# Editing a nanobody against an Arm DNA-binding domain protein

The target is an Arm DNA-binding domain-containing protein from Tannerellaceae.

Target sequence: MKSTFSVIFYLKRQVVKKDGTVSVMGRITVDGSQTQFSCKLTVDPKLWDTKGGRVTGKSTAALEANRLLVDAHTHQQALSGNHGA

Starting nanobody, numbered sequentially along the chain: QVQLQESGGGLVQAGGSLRLSCTASGRTSSIFTMGWFRQAPGKDREFVAAISWRGGYTDNAGSVKGRFTISRDNAKNTVYLQMNSLKPEDTAVYYCAARTSVGPYRSDRLDYWGQGTQVTVSS

Predicted structure:
């Protein structure tokens, strides 16, 4: 069996902030074991693409947010390879 | 908390140029998007331009495209609005505004506002 690695992004919908926004979380799966981390990003849930794990649209906010999510994915992938598990 | 202070407003002749500045202070690392709205007497507040804080992505209202340019100086926590080819219909109070979350850059969804600066364009 080969090692597997994935990261997905999702909303912590259980906790809605006073302004109606929701925190973005990442879930890392390595060989079936899961951990979660905060992306330190809050988003209007109406703009979230659940299937794609990203912010919808081409607004400046969407472009900035999605760039941050790509950077987070790359960072977690590098950490997974660097730790040598 | 974030405080926003506009400057650079004034009286200018039609066809002229003016540069507005908005300096952010306080917890500026929380800012996600910053930009400008304007309000002429008796009219609703209207979007002018916005810039994303980190990546510098910009958006302009159709009515000001090609004439107004938004930019940011990261070292000074300042956003600029360069206004060229000014017209009398650009006369308004210009407000700087900031949002600290990902969402629409709409007047009813912004977290911090400046006091406003008057821009008057004479014929």
């Amino acid at each position: 069996m080969k090692s597997t690695f994935s990261v997905i992004f999702y909303l912590k919908r259980q906790v809605v902030k006073k302004d109606g926004t929701v925190s973005v979380m990442g879930r890392i799966t390595v060989d079936g074991s899961q951990t979660q981390f905060s992306c330190k990003l809050t988003v209007d849930p109406k703009l979230w693409d659940t299937k794609g794990g990203r912010v919808t649209g081409k607004s400046t906010a969407a472009l900035e947010a999605n760039r941050l999510l790509v950077d987070a994915h790359t960072h977690q992938q590098a950490l997974s390879g660097n730790h040598g598990a | 908390q974030v405080q926003l202070q506009e400057s650079g407003g004034g009286l200018v002749q039609a066809g002229g140029s003016l540069r507005l500045s908005c300096t952010a202070s306080g917890r500026t690392s929380s800012i996600f998007t910053m930009g400008w709205f304007r309000q002429a007497p008796g009219k609703d507040r209207e979007f002018v331009a916005a810039i994303s804080w980190r990546g510098g992505y910009t958006d302009n209202a159709g009515s000001v495209k090609g004439r107004f340019t938004i930019s940011r100086d990261n070292a000074k926590n300042t956003v600029y609005l360069q206004m060229n080819s000014l017209k009398p219909e650009d006369t308004a109070v210009y407000y700087c505004a900031a949002r600290t979350s990902v969402g629409p850059y709409r007047s009813d969804r912004l977290d911090y506002w400046g006091q406003g600066t008057q821009v008057t364009v004479s014929s």

The structures and outcomes below all come from computation, so they are plausible predictions that no experiment has checked.

Variant 1. Arg54Ile in the binder's CDR2, combined with Ser101Asn and Pro104Leu in CDR3, ranks worse than the starting design. Originally, Arg54 lies against target Leu68 and hydrogen-bonds to target Glu64 through its backbone, Ser101 rests on target Thr21 and Thr42, and Pro104 grazes target Asp44. The variant cannot be placed reliably on the target, and any of the three edits could be responsible.

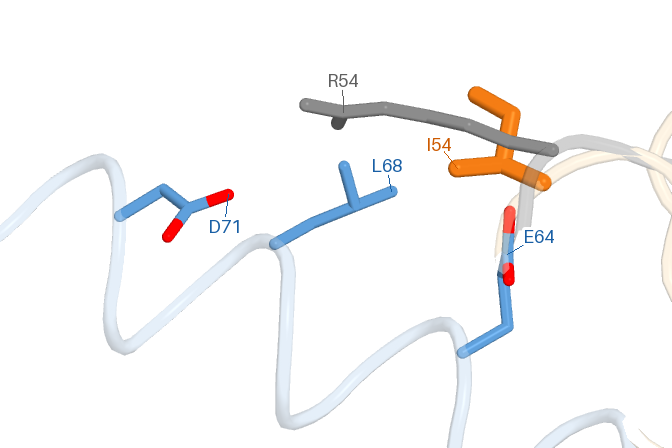
Arg54Ile overlaid on the earlier pose near target Glu64, Leu68 and Asp71, with the old side chain gray, the new one orange and target residues blue. Throughout, dashed lines are the polar contacts of just the one model drawn; a bond that most other predictions lack is treated as absent in the text.

Variant 2. With Arg99Ile in CDR3, predicted affinity falls. The binder's arginine only brushes target Thr21, yet a branched hydrocarbon in its place leaves the binding pose uncertain. So light a contact does not explain the loss, and the arginine may instead help shape its own loop.

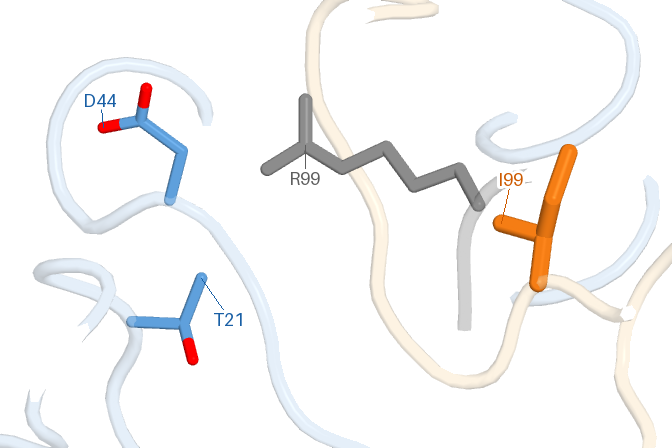
Arg99Ile, with target Thr21 and Asp44.

Variant 3. Thr58Asp in CDR2 is expected to reduce affinity. The binder's threonine makes only glancing contact with target Thr60, and the aspartate version has no dependable pose. The edit adds a charge and removes a branched side chain, but the contacts do not reveal whether either matters.

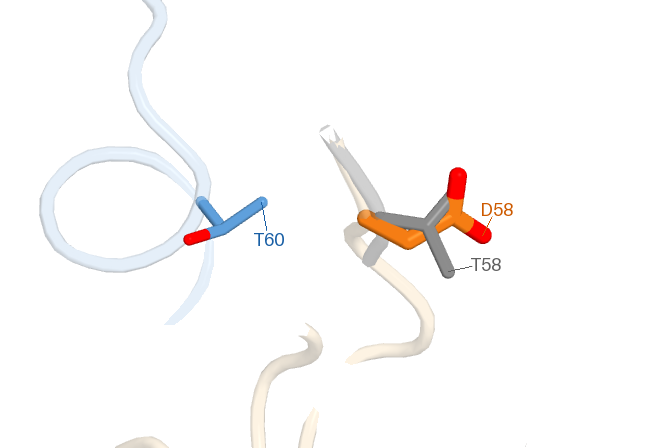
Thr58Asp overlaid on the earlier pose, beside target Thr60.

Variant 4. The CDR1 edit Phe32Val is predicted to bind more weakly. The binder's phenylalanine covers target Leu41, in a strand, and Ala61, Glu64, Ala65 and Leu68, along a helix. With valine, no convincing complex emerges. It is probably too short to reach this largely nonpolar patch.

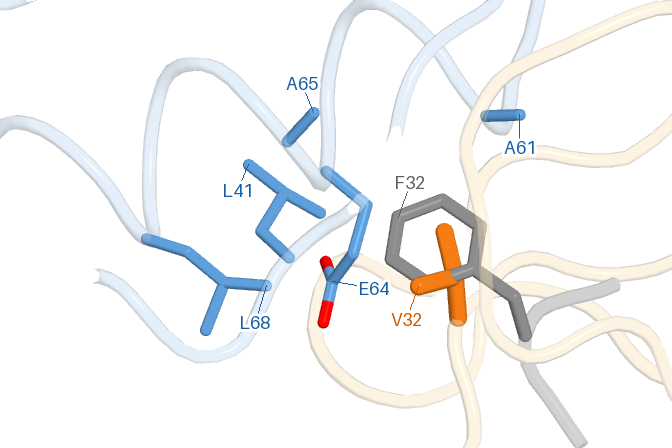
Phe32Val, with target Leu41, Ala61, Glu64, Ala65 and Leu68.

Variant 5. Ser101Thr in CDR3 also ranks worse. The binder's serine sits against target Thr21 and Thr42, and the threonine variant yields no trustworthy pose. Threonine keeps the hydroxyl and adds just a methyl group, which suggests that there is little room for branching beside these target strands.

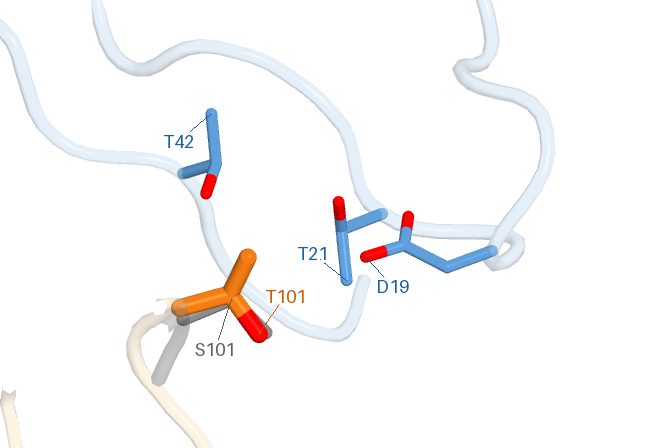
Ser101Thr overlaid on the earlier pose, near target Asp19, Thr21 and Thr42.

Variant 6. Predicted affinity drops when Gly55Asp in CDR2 is combined with Pro104Ala and Asp111Glu in CDR3. In the starting binder, the Gly55 backbone hydrogen-bonds to target Glu64, Pro104 skims target Asp44, and Asp111 lies near the similarly charged target Asp19. The new pose is too uncertain to interpret. An added acid near Glu64 could be repelled, but the edits cannot be judged separately.

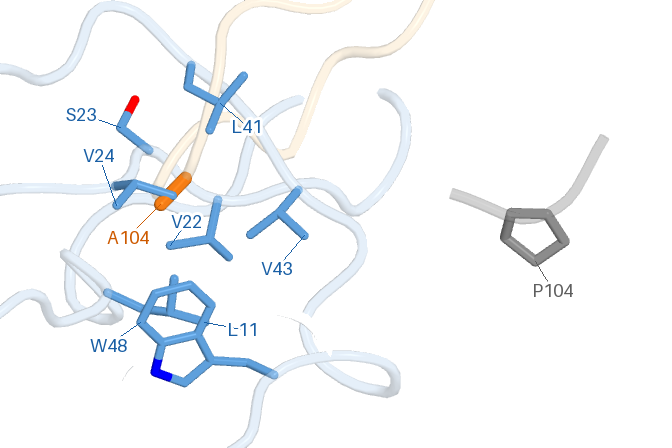
Pro104Ala, with target residues including Leu11, Val24, Leu41, Val43 and Trp48.

Variant 7. Phe32Leu in CDR1 ranks better and becomes the running best. Leucine keeps the contacts with target Leu41 and Glu64 while giving up those with Ala61, Ala65 and Leu68. Meanwhile, binder Thr33 settles onto target Thr60 and Ala61, and binder Arg54 forms a salt bridge with Glu64, although Tyr57 and Val102 lose some packing. Leucine may offer the reach that valine lacks while letting its neighbors sit closer than the ring does.

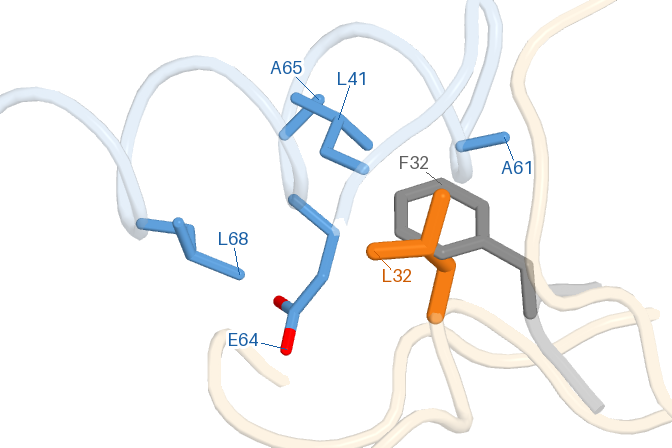
Phe32Leu, with target Leu41, Ala61, Glu64, Ala65 and Leu68.

Variant 8. Adding Trp53Tyr in CDR2 leaves predicted affinity about level, so the edit is set aside. Either ring makes only marginal contact with target Glu64. Nearby, binder Ser52 and Gly55 lose their hydrogen bonds to Glu64, while Gly55 gains one to target Arg67 and binder Tyr57 leans on both target residues. The gains and losses appear to cancel.

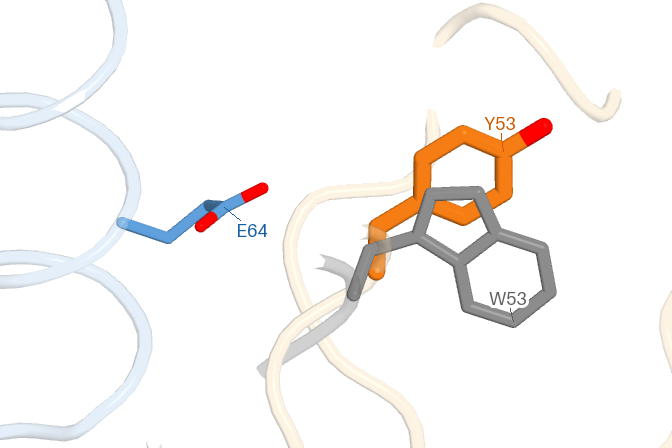
Trp53Tyr, beside target Glu64.

Variant 9. Pro104Arg in CDR3 ranks about the same as the running best and is not kept. The binder's proline lightly touches target Asp44 and Leu47. Arginine forms a salt bridge with Asp44 but also brings its positive charge close to target Lys46, and that repulsion may offset the attraction.

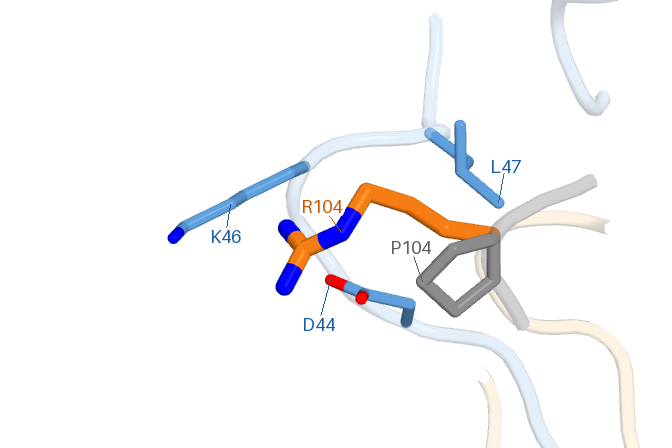
Pro104Arg, with target Asp44, Lys46 and Leu47.

Variant 10. Together, Arg54Lys and Tyr57Phe in CDR2 and Tyr105Arg in CDR3 are predicted to bind far more weakly. In the running best, Arg54 holds target Glu64 through packing, a salt bridge and a backbone hydrogen bond. Tyr57 lies on target Thr60 and Leu63, and Tyr105 has no lasting contact. The CDR2 edits look conservative, but they remove a guanidinium group and a hydroxyl. With no reliable pose for the variant, the cause remains open.

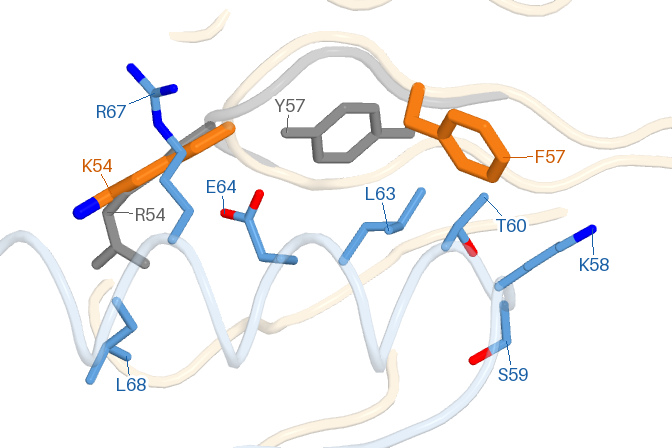
Tyr57Phe and Arg54Lys overlaid on the earlier pose, near target Thr60, Leu63, Glu64, Arg67 and Leu68.

Variant 11. Ala50Tyr and Arg54Asn in CDR2, with Tyr105Asn in CDR3, rank far worse. Again the binder cannot be positioned with confidence. Neutral asparagine cannot reproduce Arg54's salt bridge to target Glu64, and a large ring replaces an alanine that only just reaches target Thr60. Either could hurt, as could the edit at position 105, even though its tyrosine has no stable hold on the target.

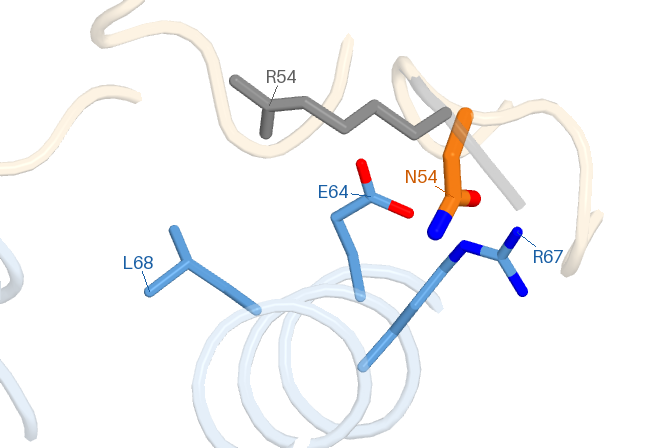
Arg54Asn overlaid on the earlier pose, near target Glu64, Arg67 and Leu68.

Variant 12. Predicted affinity rises with Trp53Tyr and Gly55Tyr in CDR2 plus Leu110Ile in CDR3, and all three are carried forward. Binder Tyr55 keeps glycine's backbone hydrogen bond to target Glu64, lays its ring across Glu64, Arg67 and Leu68, and hydrogen-bonds to target Asp71. Tyr53 gains a backbone hydrogen bond to Glu64, while position 110 stays clear of the target. Elsewhere, binder Arg54 loses its salt bridge and Tyr105 bonds to the backbone of target Thr60. Tyr55 makes the most visible addition, but this variant alone cannot divide the credit.

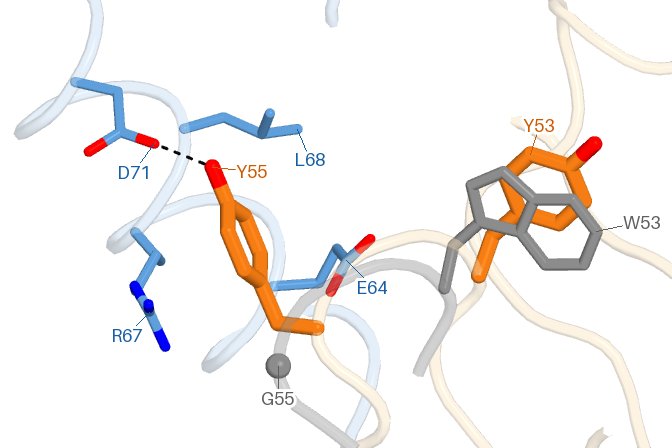
Gly55Tyr and Trp53Tyr, with target Glu64, Arg67, Leu68 and Asp71.

Variant 13. Tyr105Asp in CDR3 is expected to enhance affinity, giving a new running best. The binder's tyrosine rests on target Ser59 and hydrogen-bonds to the Thr60 backbone, whereas aspartate merely brushes Ser59. The contacts do not account for the gain, though they show that the ring's interactions are dispensable in the model.

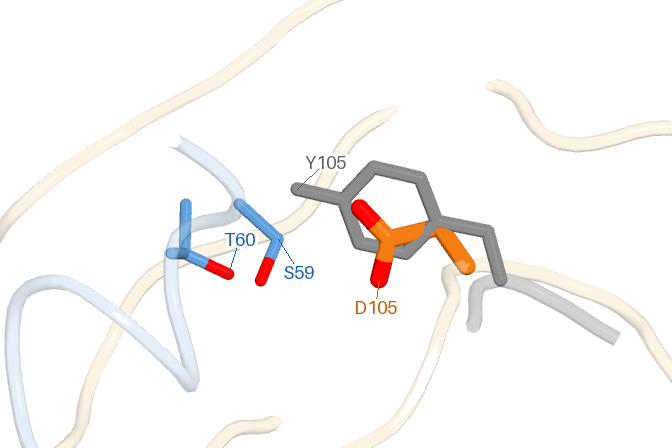
Tyr105Asp, with target Ser59 and Thr60.

Variant 14. Tyr55Ala in CDR2 ranks worse than the running best. Alanine retains the backbone hydrogen bond to target Glu64 but loses the packing on Glu64, Arg67 and Leu68 and the bond to Asp71. Binder Leu32 and Tyr57 also shed contacts with the helix. This single edit supports a real role for the Tyr55 side chain, whose ring can cover the helix while its hydroxyl reaches an acid.

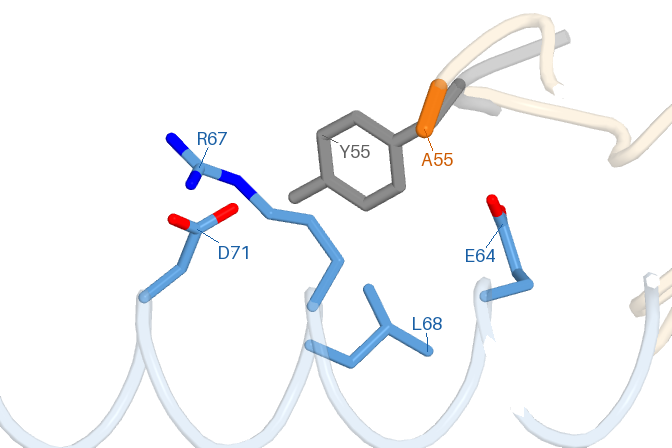
Tyr55Ala, with target Glu64, Arg67, Leu68 and Asp71.

Variant 15. With Leu32Tyr in CDR1, predicted affinity falls sharply. The binder's leucine now touches target Ala61 and Glu64. Tyrosine gives up Ala61 and spreads over Leu41, Glu64, Ala65 and Leu68, much as the original phenylalanine does. Both rings rank below leucine despite their wider footprint, so aromatic bulk probably fits poorly here, and a hydroxyl on a nonpolar patch may add to the cost.

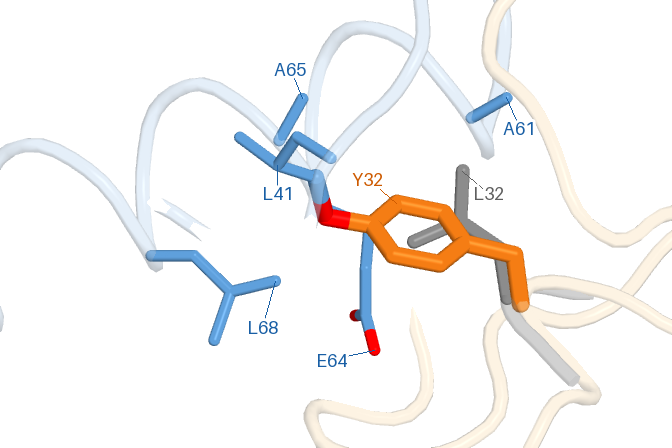
Leu32Tyr, with target Leu41, Ala61, Glu64, Ala65 and Leu68.

Variant 16. Arg109Ser in CDR3 makes no clear difference to the ranking. The binder's arginine forms a salt bridge with target Asp44, while serine makes no consistent contact. The bridge seems to contribute little overall, as is common for charge pairs exposed to water.

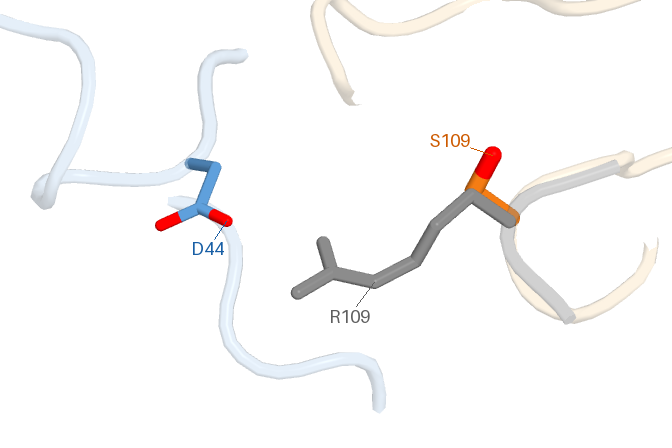
Arg109Ser, with target Asp44.

Variant 17. Predicted affinity also holds steady with Arg109Lys. Lysine preserves the binder's positive charge but does not maintain the bridge to target Asp44. Like the serine result, this points to a tolerant position, and the running best keeps its arginine.

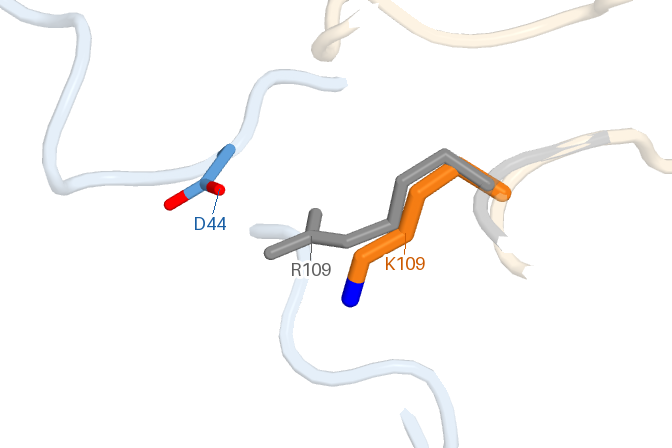
Arg109Lys, with target Asp44.

Variant 18. Gly103Val in CDR3 is predicted to bind more tightly and joins the running best. Glycine grazes target Leu47, and valine extends this light contact to Thr21 and Asp44. Binder Ser101 gains a hydrogen bond to target Thr42, and binder Val102 shifts its packing from target Ala62 to Val55. Since valine itself touches so lightly, it may help by restricting the loop's flexibility and positioning its neighbors.

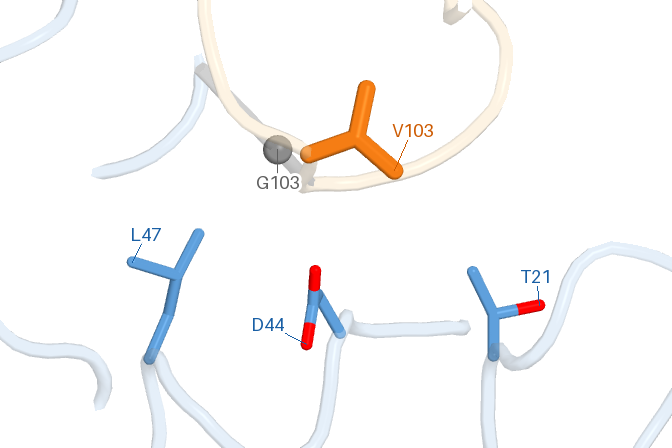
Gly103Val, with target Thr21, Asp44 and Leu47.

Variant 19. Thr100Asn in CDR3 ranks on a par with the running best and is not retained. Both small polar side chains lie at the fringe of the interface, just reaching target Thr42, so the swap probably changes little that the target encounters.

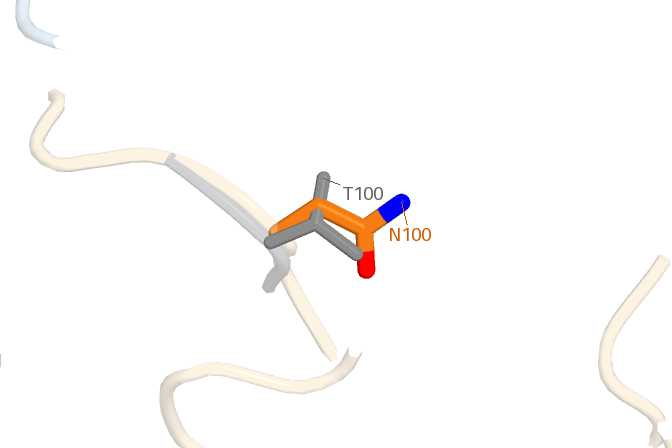
Thr100Asn, with no target residue close enough to be drawn.

The best design overall is variant 18, which carries Phe32Leu, Trp53Tyr, Gly55Tyr, Gly103Val, Tyr105Asp and Leu110Ile. It ranks far better than the start, and its interface is predicted with confidence.

Final sequence: QVQLQESGGGLVQAGGSLRLSCTASGRTSSILTMGWFRQAPGKDREFVAAISYRYGYTDNAGSVKGRFTISRDNAKNTVYLQMNSLKPEDTAVYYCAARTSVVPDRSDRIDYWGQGTQVTVSS

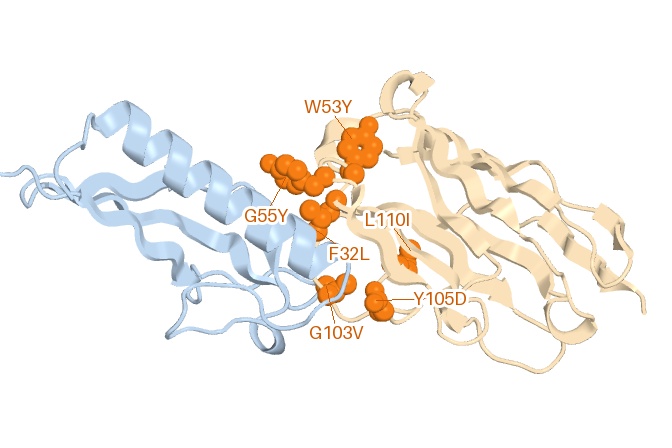
The final complex, with the target pale blue, the binder pale orange and side chains that differ from the start as orange spheres.

The predictions favor a binder that holds two neighboring parts of this target. The first is the helix from Thr60 to Asp71, centered on Glu64, which takes hydrogen bonds from binder Ser52 and the backbones of Arg54 and Tyr55. Position 55 does best with tyrosine, which covers target Arg67 and Leu68 and reaches Asp71, while binder Tyr57 lies along Leu63, Glu64 and Arg67. Position 32 favors a medium-sized aliphatic side chain, with Leu32 and Thr33 meeting the helix around Ala61.

The second is the target stretch from Thr42 to Asp44. Binder Val102 pairs with it backbone to backbone and tucks its nonpolar side chain against target Val43, Val55 and Ala61. On either side, the predictions prefer a small serine at 101 and valine over glycine at 103. Aspartate outperforms tyrosine at 105 for reasons that remain unclear, and salt bridges to Asp44 from positions 104 or 109 bring no evident benefit.

The edits to avoid, on these predictions, are valine or an aromatic ring at binder position 32, alanine at 55, aspartate at 58, isoleucine at 99 and threonine at 101. Keeping Arg54 is also prudent, since every variant that replaces it ranks worse, though always in the company of other edits.